Researcher: This site on an archaeal archease domain-containing protein mixes hydrophobic strand residues with acids and amides. How can a nanobody cover the greasy part while satisfying the polar groups around it?

The target sequence is: MSAWTRPTTADIGLRVFSSSLDNLFCETTTGMQNLLMTKDSKVNINSIIRHSSQWNVSLRKNGTSDYEILLVKWLEEVLYRNEVHEEFLCELQIMIFDDDEYLNCNAQVDWVDSKLVEKGVEIKAVTSHELIIEQLKENQELGSKWEEVPSFVGPGWYCDIVFDI

The starting nanobody is: QVQLVESGGGLVQAGGSLRLSCAASGFTMRSQTMYWYRQAPGKEREWVAAIGGIFVLIEYADSVKGRFTISRDNAKNTVYLQMNSLKPEDTAVYYCYVRSWDDYWGQGTQVTVSA

Computed backbone of the complex, before any changes:
């Protein structure tokens, strides 16, 4: 387990910790999808026929908050696929790569028919407010303000993110 | 300690082929995206190819598509770049790269393509 739900006032937040940026995006994505499902659906989803696709988003590099902006763009694509194409992402691998002009997020995705997934929560938007993606250096501590969220010690990457429900 | 060691560079005539290797130590390459970059004299380092972790996510720069093939052998903790139909414009130092908790670069291997 690498993503933990954290309290916010009227929304849902996650804190995610991972050893690589690519896996940080993966764990944040699966964390978001887990927030949507009921407990029964989390057990049952492995019985549903899976489909595989590649989903991609790109960002022209700005040099400021590029990883955060890319993550929002990616998570919005995932929500869009679920809402508009009825493709509910259940498993993924992500490759983040940096070409001359663009920062790219390419994903190999397993998805299921969204109509077969029971959802208990609706996510209206991914917010960029309070969104942080940062490295922790070796022996750098990230303490927790929340009982249900552990502390972490680097090296690694962490993400704090809030979803509008 | 993470180390990336490239090998397989050399001098080749245009139209020829080379296979580069990058051996990794100090971390397990499985589930990590691995990259090749290159730097020609007087130019900035540019991305060439990437290969994702366990599953095959592979991308190439437009200038090398159809000529270069990236691959990996996780059991040997090694990533490869097969370079076919080489052109003088491919002359560069080629670097292996991984972005883990920090950026790790190899020392590079020289590829020189003569006309």
């Amino acid at each position: 387990m690498s993503a933990w739900t954290r309290p916010t006032t009227a929304d849902i937040g996650l804190r995610v910790f991972s050893s690589s940026l690519d896996n940080l995006f993966c764990e944040t994505t699966t964390g978001m999808q887990n927030l949507l499902m009921t407990k029964d659906s989390k057990v049952n989803i492995n019985s549903i026929i899976r489909h595989s696709s590649q989903w991609n988003v790109s960002l022209r590099k700005n040099g400021t908050s590029d990883y955060e902006i890319l993550l929002v763009k990616w998570l919005e694509e995932v929500l869009y696929r679920n809402e508009v194409h009825e493709e509910f992402l259940c498993e993924l691998q992500i490759m983040i790569f940096d070409d001359d002009e663009y920062l790219n997020c390419n994903a190999q995705v397993d998805w299921v028919d969204s109509k077969l997934v029971e959802k208990g929560v609706e996510i209206k938007a991914v917010t960029s407010h309070e969104l942080i993606i940062e490295q922790l250096k070796e022996n750098q501590e990230l303490g927790s303000k929340w009982e249900e969220v552990p502390s972490f010690v680097g090296p690694g990457w962490y993400c704090d993110i809030v979803f509008d429900i | 300690q993470v180390q990336l060691v490239e090998s397989g560079g050399g001098l080749v005539q245009a139209g020829g082929s080379l296979r580069l290797s990058c051996a990794a130590s100090g971390f397990t390459m499985r589930s990590q995206t691995m990259y090749w970059y290159r730097q020609a004299p007087g130019k900035e380092r540019e991305w060439v190819a990437a290969i994702g972790g366990i599953f095959v996510l592979i991308e190439y720069a437009d200038s090398v598509k159809g000529r270069f093939t990236i691959s990996r052998d996780n059991a040997k903790n090694t990533v490869y770049l097969q370079m076919n139909s080489l052109k003088p414009e491919d002359t560069a130092v080629y670097y292996c790269y991984v972005r883990s908790w920090d950026d790790y670069w190899g020392q590079g291997t020289q590829v020189t393509v003569s006309a």

Modeller: The structures and interface effects described here are all computed predictions, not measurements. Numbering is sequential along each chain, rather than by an antibody scheme.

Researcher: In CDR1, the binder's T33 hydrogen-bonds to target D22 and rests against target M95. What does T33->V do?

Modeller: This mutant is expected to be a weaker binder, so the starting design stays. Valine touches both residues but lacks the hydroxyl that bonds to D22. That loss probably matters, even though binder Y35 picks up a bond to the same acid.

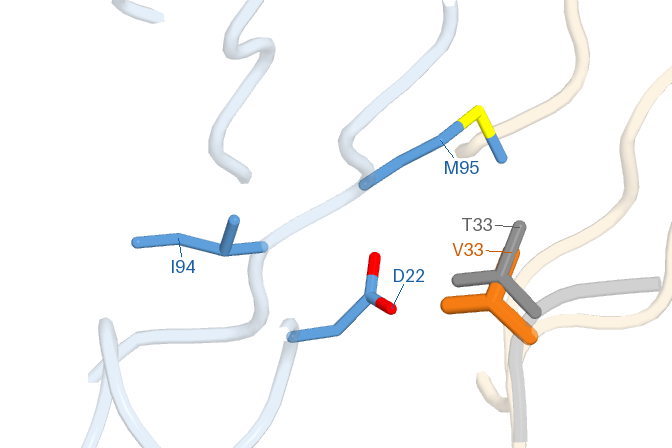
T33->V beside target D22, I94 and M95, with the old side chain gray, the new one orange and target residues blue. Each close-up shows one of several predicted models, with close polar atoms joined by dashes; the text follows the consensus of the predictions, so the two can differ.

Researcher: The binder's G53, in CDR2, has no consistent target contact. What about G53->Q?

Modeller: A much stronger binder is expected, and it becomes the current lead. Glutamine hydrogen-bonds to the target's helical N23, while binder A50 and I54 gain contacts with target F97 and Q108, respectively. The amide probably helps by reaching a polar partner that glycine cannot.

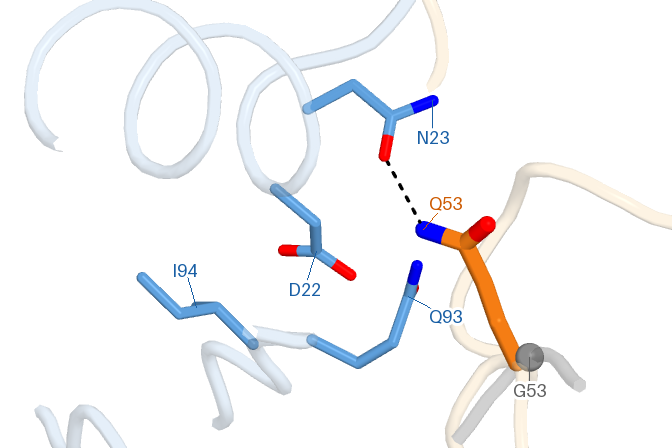
G53->Q with target D22, N23, Q93 and I94.

Researcher: CDR2's L57 lies across target Q93, I94, M95, N106, A107 and Q108. How does L57->V fare?

Modeller: It is expected to bind far more weakly than the current lead. No reliable bound arrangement emerges; valine may be too short to cover these strands.

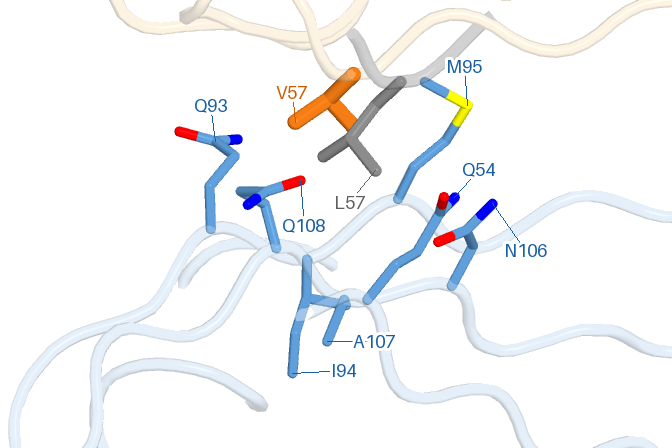
L57->V with target Q93, I94, M95, N106, A107 and Q108.

Researcher: And D103->Q, at a CDR3 position with no lasting target contact?

Modeller: This is expected to be a stronger binder, so the current lead now carries both G53->Q and D103->Q. The glutamine makes no steady contact either, though binder A50 now meets target M95, binder R99 meets target W157, and binder S31 loses a backbone bond to target S20. Removing negative charge may help against an acidic site, but that is an inference.

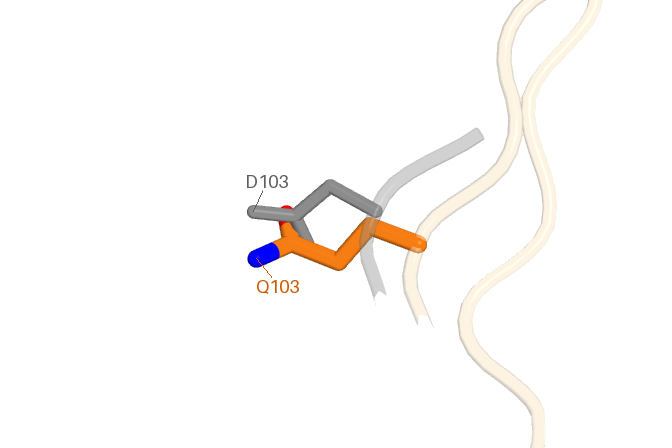
D103->Q, with no target residue close enough to draw.

Researcher: Binder L57 now touches target Q93, I94, M95, N106 and A107. What happens with L57->F?

Modeller: The expectation is a much weaker binder. Phenylalanine keeps those contacts and adds target Q108, but binder V56 loses its hold on target Q54 and Q108, and binder A50 leaves target M95. The ring probably displaces its neighbours. Taken with valine, this suggests a space fitted to leucine.

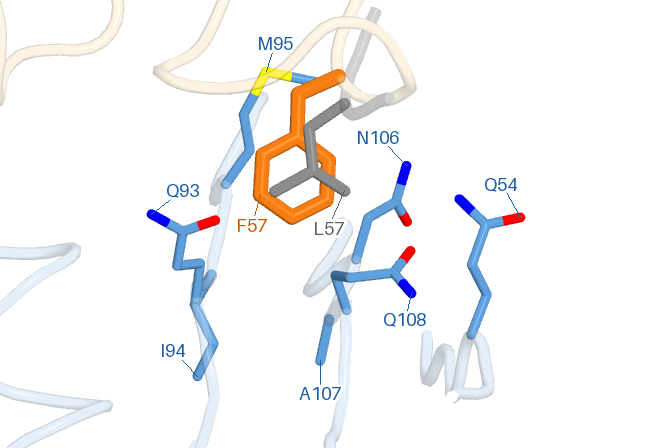
L57->F with target Q54, Q93, M95, N106 and Q108.

Researcher: CDR1's Q32 only grazes target S20. What comes of Q32->E?

Modeller: Weaker binding is expected. Glutamate grazes S20 too, so the contacts offer no explanation. Perhaps the loop prefers a neutral amide near this acidic surface.

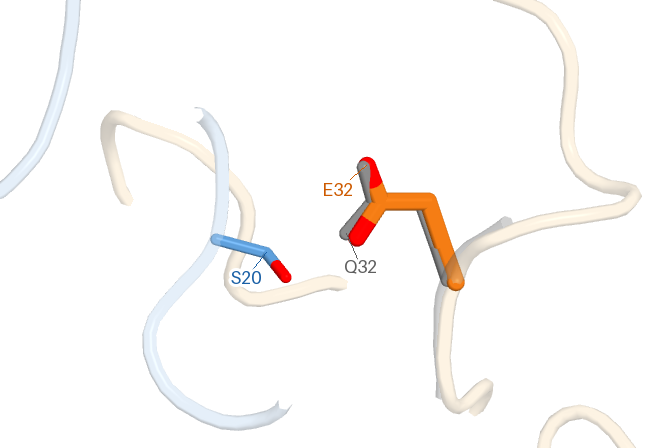
Q32->E with target S20.

Researcher: CDR3's W101 leans on target P155 and bonds through its backbone to target Q135. How about W101->F?

Modeller: That mutant is expected to be a weaker binder. Both contacts survive, but binder R99 loses its salt bridge to target D22 and binder A50 loses target M95, although binder S31 regains its bond to target S20. The larger indole may help seat the loop.

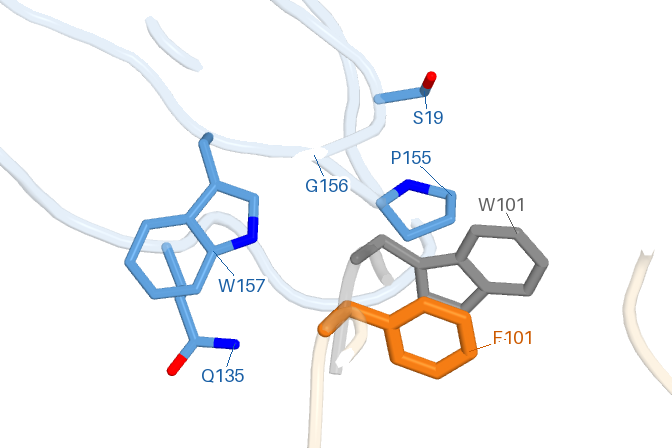
W101->F with target S19, Q135, P155, G156 and W157.

Researcher: Binder Q53 hydrogen-bonds to target N23. What does Q53->S give?

Modeller: It is expected to give a far weaker binder. Serine bonds to target Q93 instead. It seems too short to reach N23, and a bond to a different partner apparently cannot compensate.

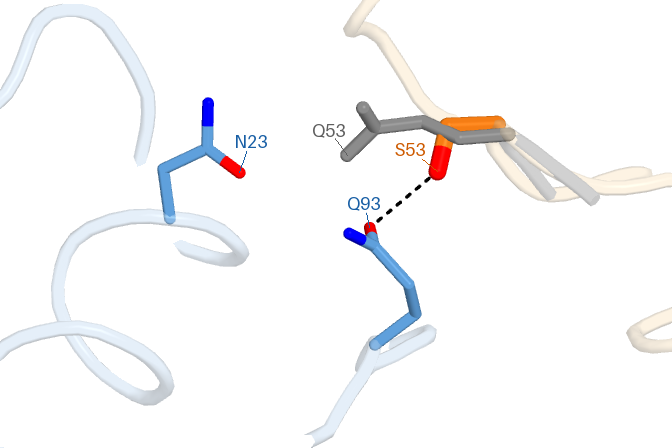
Q53->S with target N23 and Q93.

Researcher: What about D102->G, where the CDR3 aspartate just brushes target Q135?

Modeller: Binding is expected to be weaker than for the current lead. Glycine retains that marginal contact, leaving the cause unclear. A more flexible loop might cost more to order on binding.

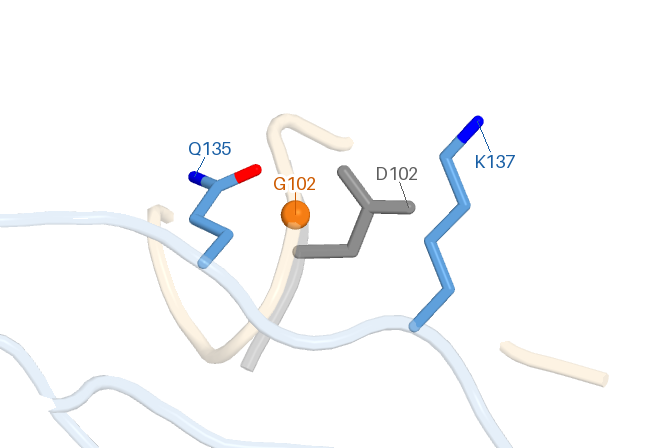
D102->G with target Q135 and K137.

Researcher: CDR2's V56 sits against target Q108, with a backbone hydrogen bond to target Q54. How does V56->N compare?

Modeller: A much weaker binder is expected. Asparagine keeps the backbone bond and trades the packing for a hydrogen bond to Q108. That bond probably fails to repay the lost nonpolar contact and the cost of stripping water from the amide.

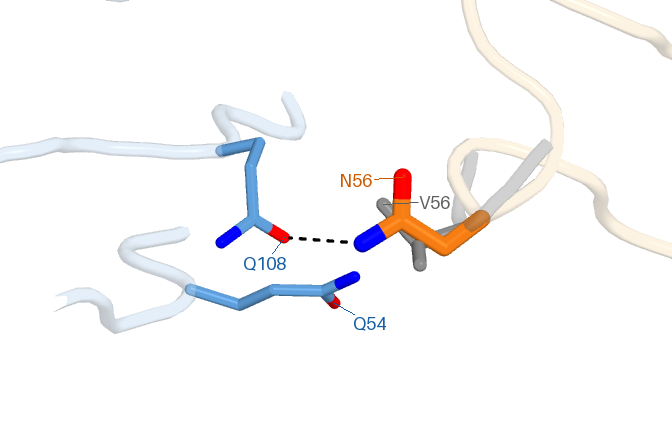
V56->N with target Q54 and Q108.

Researcher: And Q53->P, replacing the binder glutamine that bonds to target N23?

Modeller: This mutant is expected to bind far more weakly. Proline only skims target Q93 and I94, and may also distort CDR2. Glycine, serine and proline all lack the N23 bond, which supports its importance.

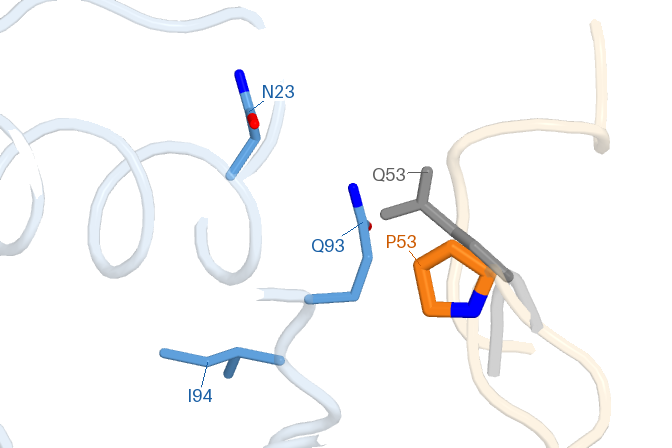
Q53->P with target N23, Q93 and I94.

Researcher: CDR2's A50 nestles against target M95 and F97. What follows from A50->R?

Modeller: The mutation is expected to make a much weaker binder, and the complex cannot be modelled with confidence. A long, charged side chain probably has neither room nor a suitable partner where a methyl group meets this hydrophobic patch.

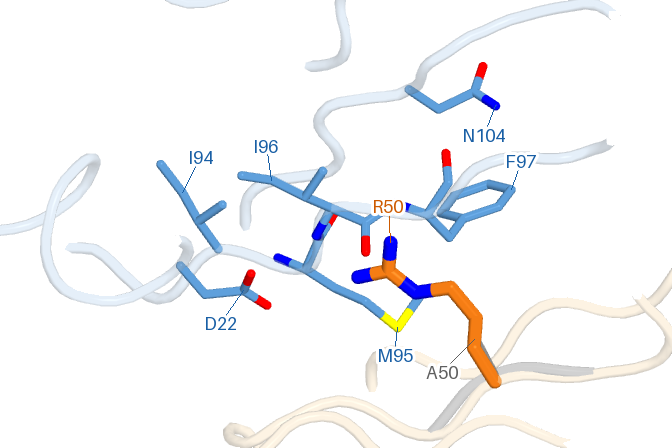
A50->R laid onto the earlier design's pose, with target D22, M95, I96 and F97.

Researcher: In the current lead, binder T33 still bonds to target D22 and touches target M95. What does T33->V do in this background?

Modeller: Again, it is expected to be a weaker binder. Valine touches both residues without the hydrogen bond. Since the two side chains are similar in size, the repeated result points to the hydroxyl.

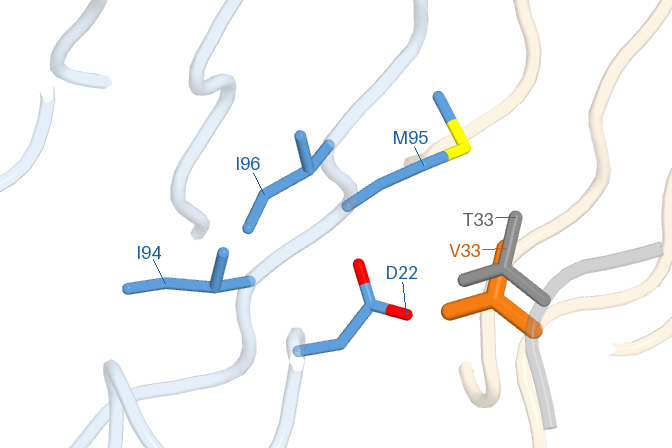
T33->V with target D22, I94, M95 and I96.

Researcher: CDR2's I54 contacts target Q93 and Q108. How does I54->M turn out?

Modeller: Far weaker binding is expected. Methionine keeps only Q93, and binder V56 loses its backbone bond to target Q54. The branched isoleucine may brace this turn better than a flexible chain can.

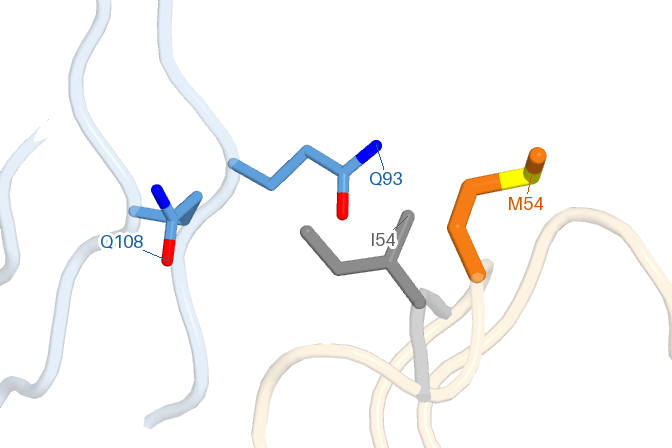
I54->M with target Q93 and Q108.

Researcher: What about Q32->L, at the binder glutamine that lightly touches target S20?

Modeller: It is expected to be a much weaker binder, with no dependable placement on the target. So slight an original contact cannot explain that. Together with glutamate, it suggests that a neutral, polar side chain here supports CDR1's shape.

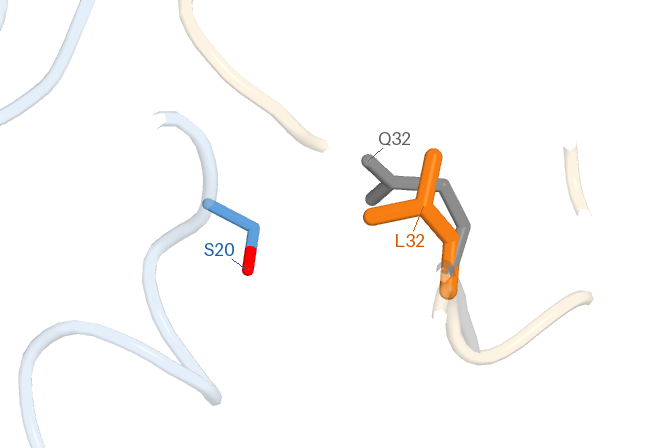
Q32->L laid onto the earlier design's pose, with target S20.

Researcher: CDR2's I51 makes only glancing contact with target M95. What is the effect of I51->M?

Modeller: A weaker binder is expected. Methionine's contact is just as marginal, while neighbouring binder A50 loses its packing against M95. Isoleucine may act indirectly, by positioning that neighbour.

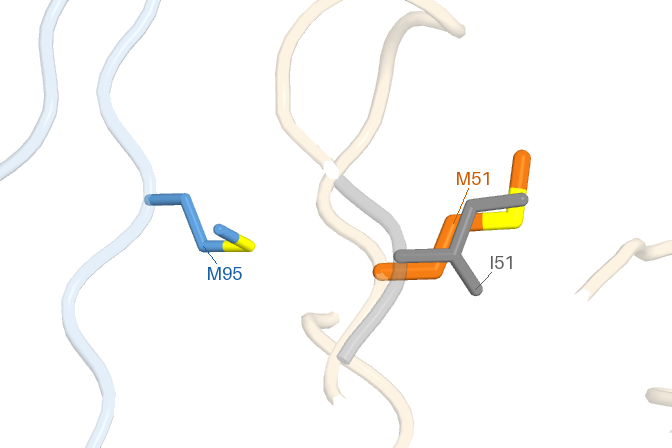
I51->M with target M95.

Researcher: Which design comes out best overall?

Modeller: The one carrying G53->Q and D103->Q. Its interface is confidently predicted, and it is expected to be a much stronger binder than the starting nanobody.

Its sequence is: QVQLVESGGGLVQAGGSLRLSCAASGFTMRSQTMYWYRQAPGKEREWVAAIGQIFVLIEYADSVKGRFTISRDNAKNTVYLQMNSLKPEDTAVYYCYVRSWDQYWGQGTQVTVSA

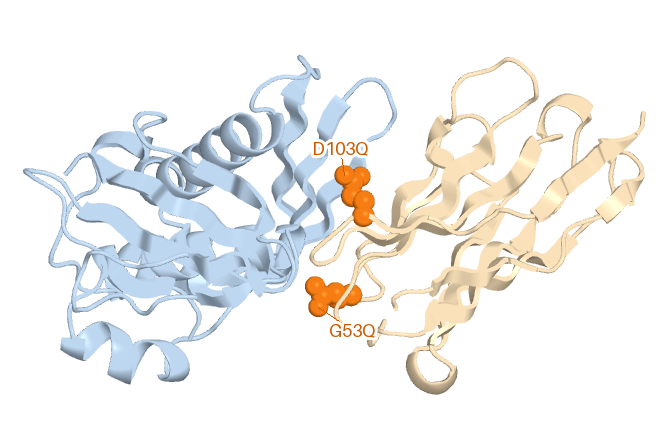
The whole final complex, with the target pale blue, the binder pale orange and side chains that differ from the start as orange spheres.

Researcher: So what does this target want from a binder?

Modeller: The predictions favor closely fitted nonpolar side chains over the target's strands: a small A50 against target M95 and F97, with the binder's I54, V56 and L57 covering the area around target Q93 and Q108. Binder Y35, W47 and E59 also contact target F97, though no mutation tests them.

At the target's helix, they favor polar groups with enough reach: the binder's T33 hydroxyl for target D22 and its Q53 amide for target N23. Binder R99 also forms a salt bridge with D22. Elsewhere on the binder, they prefer tryptophan at 101, isoleucine at 51, aspartate over glycine at 102, and neutral glutamines at 32 and 103.

They argue against bulk and charge at 50, resizing L57, swapping either CDR2 isoleucine at 51 or 54 for methionine, and giving up the helix hydrogen bonds. A new hydrogen bond, as serine at 53 and asparagine at 56 suggest, has to be weighed against the interaction it replaces.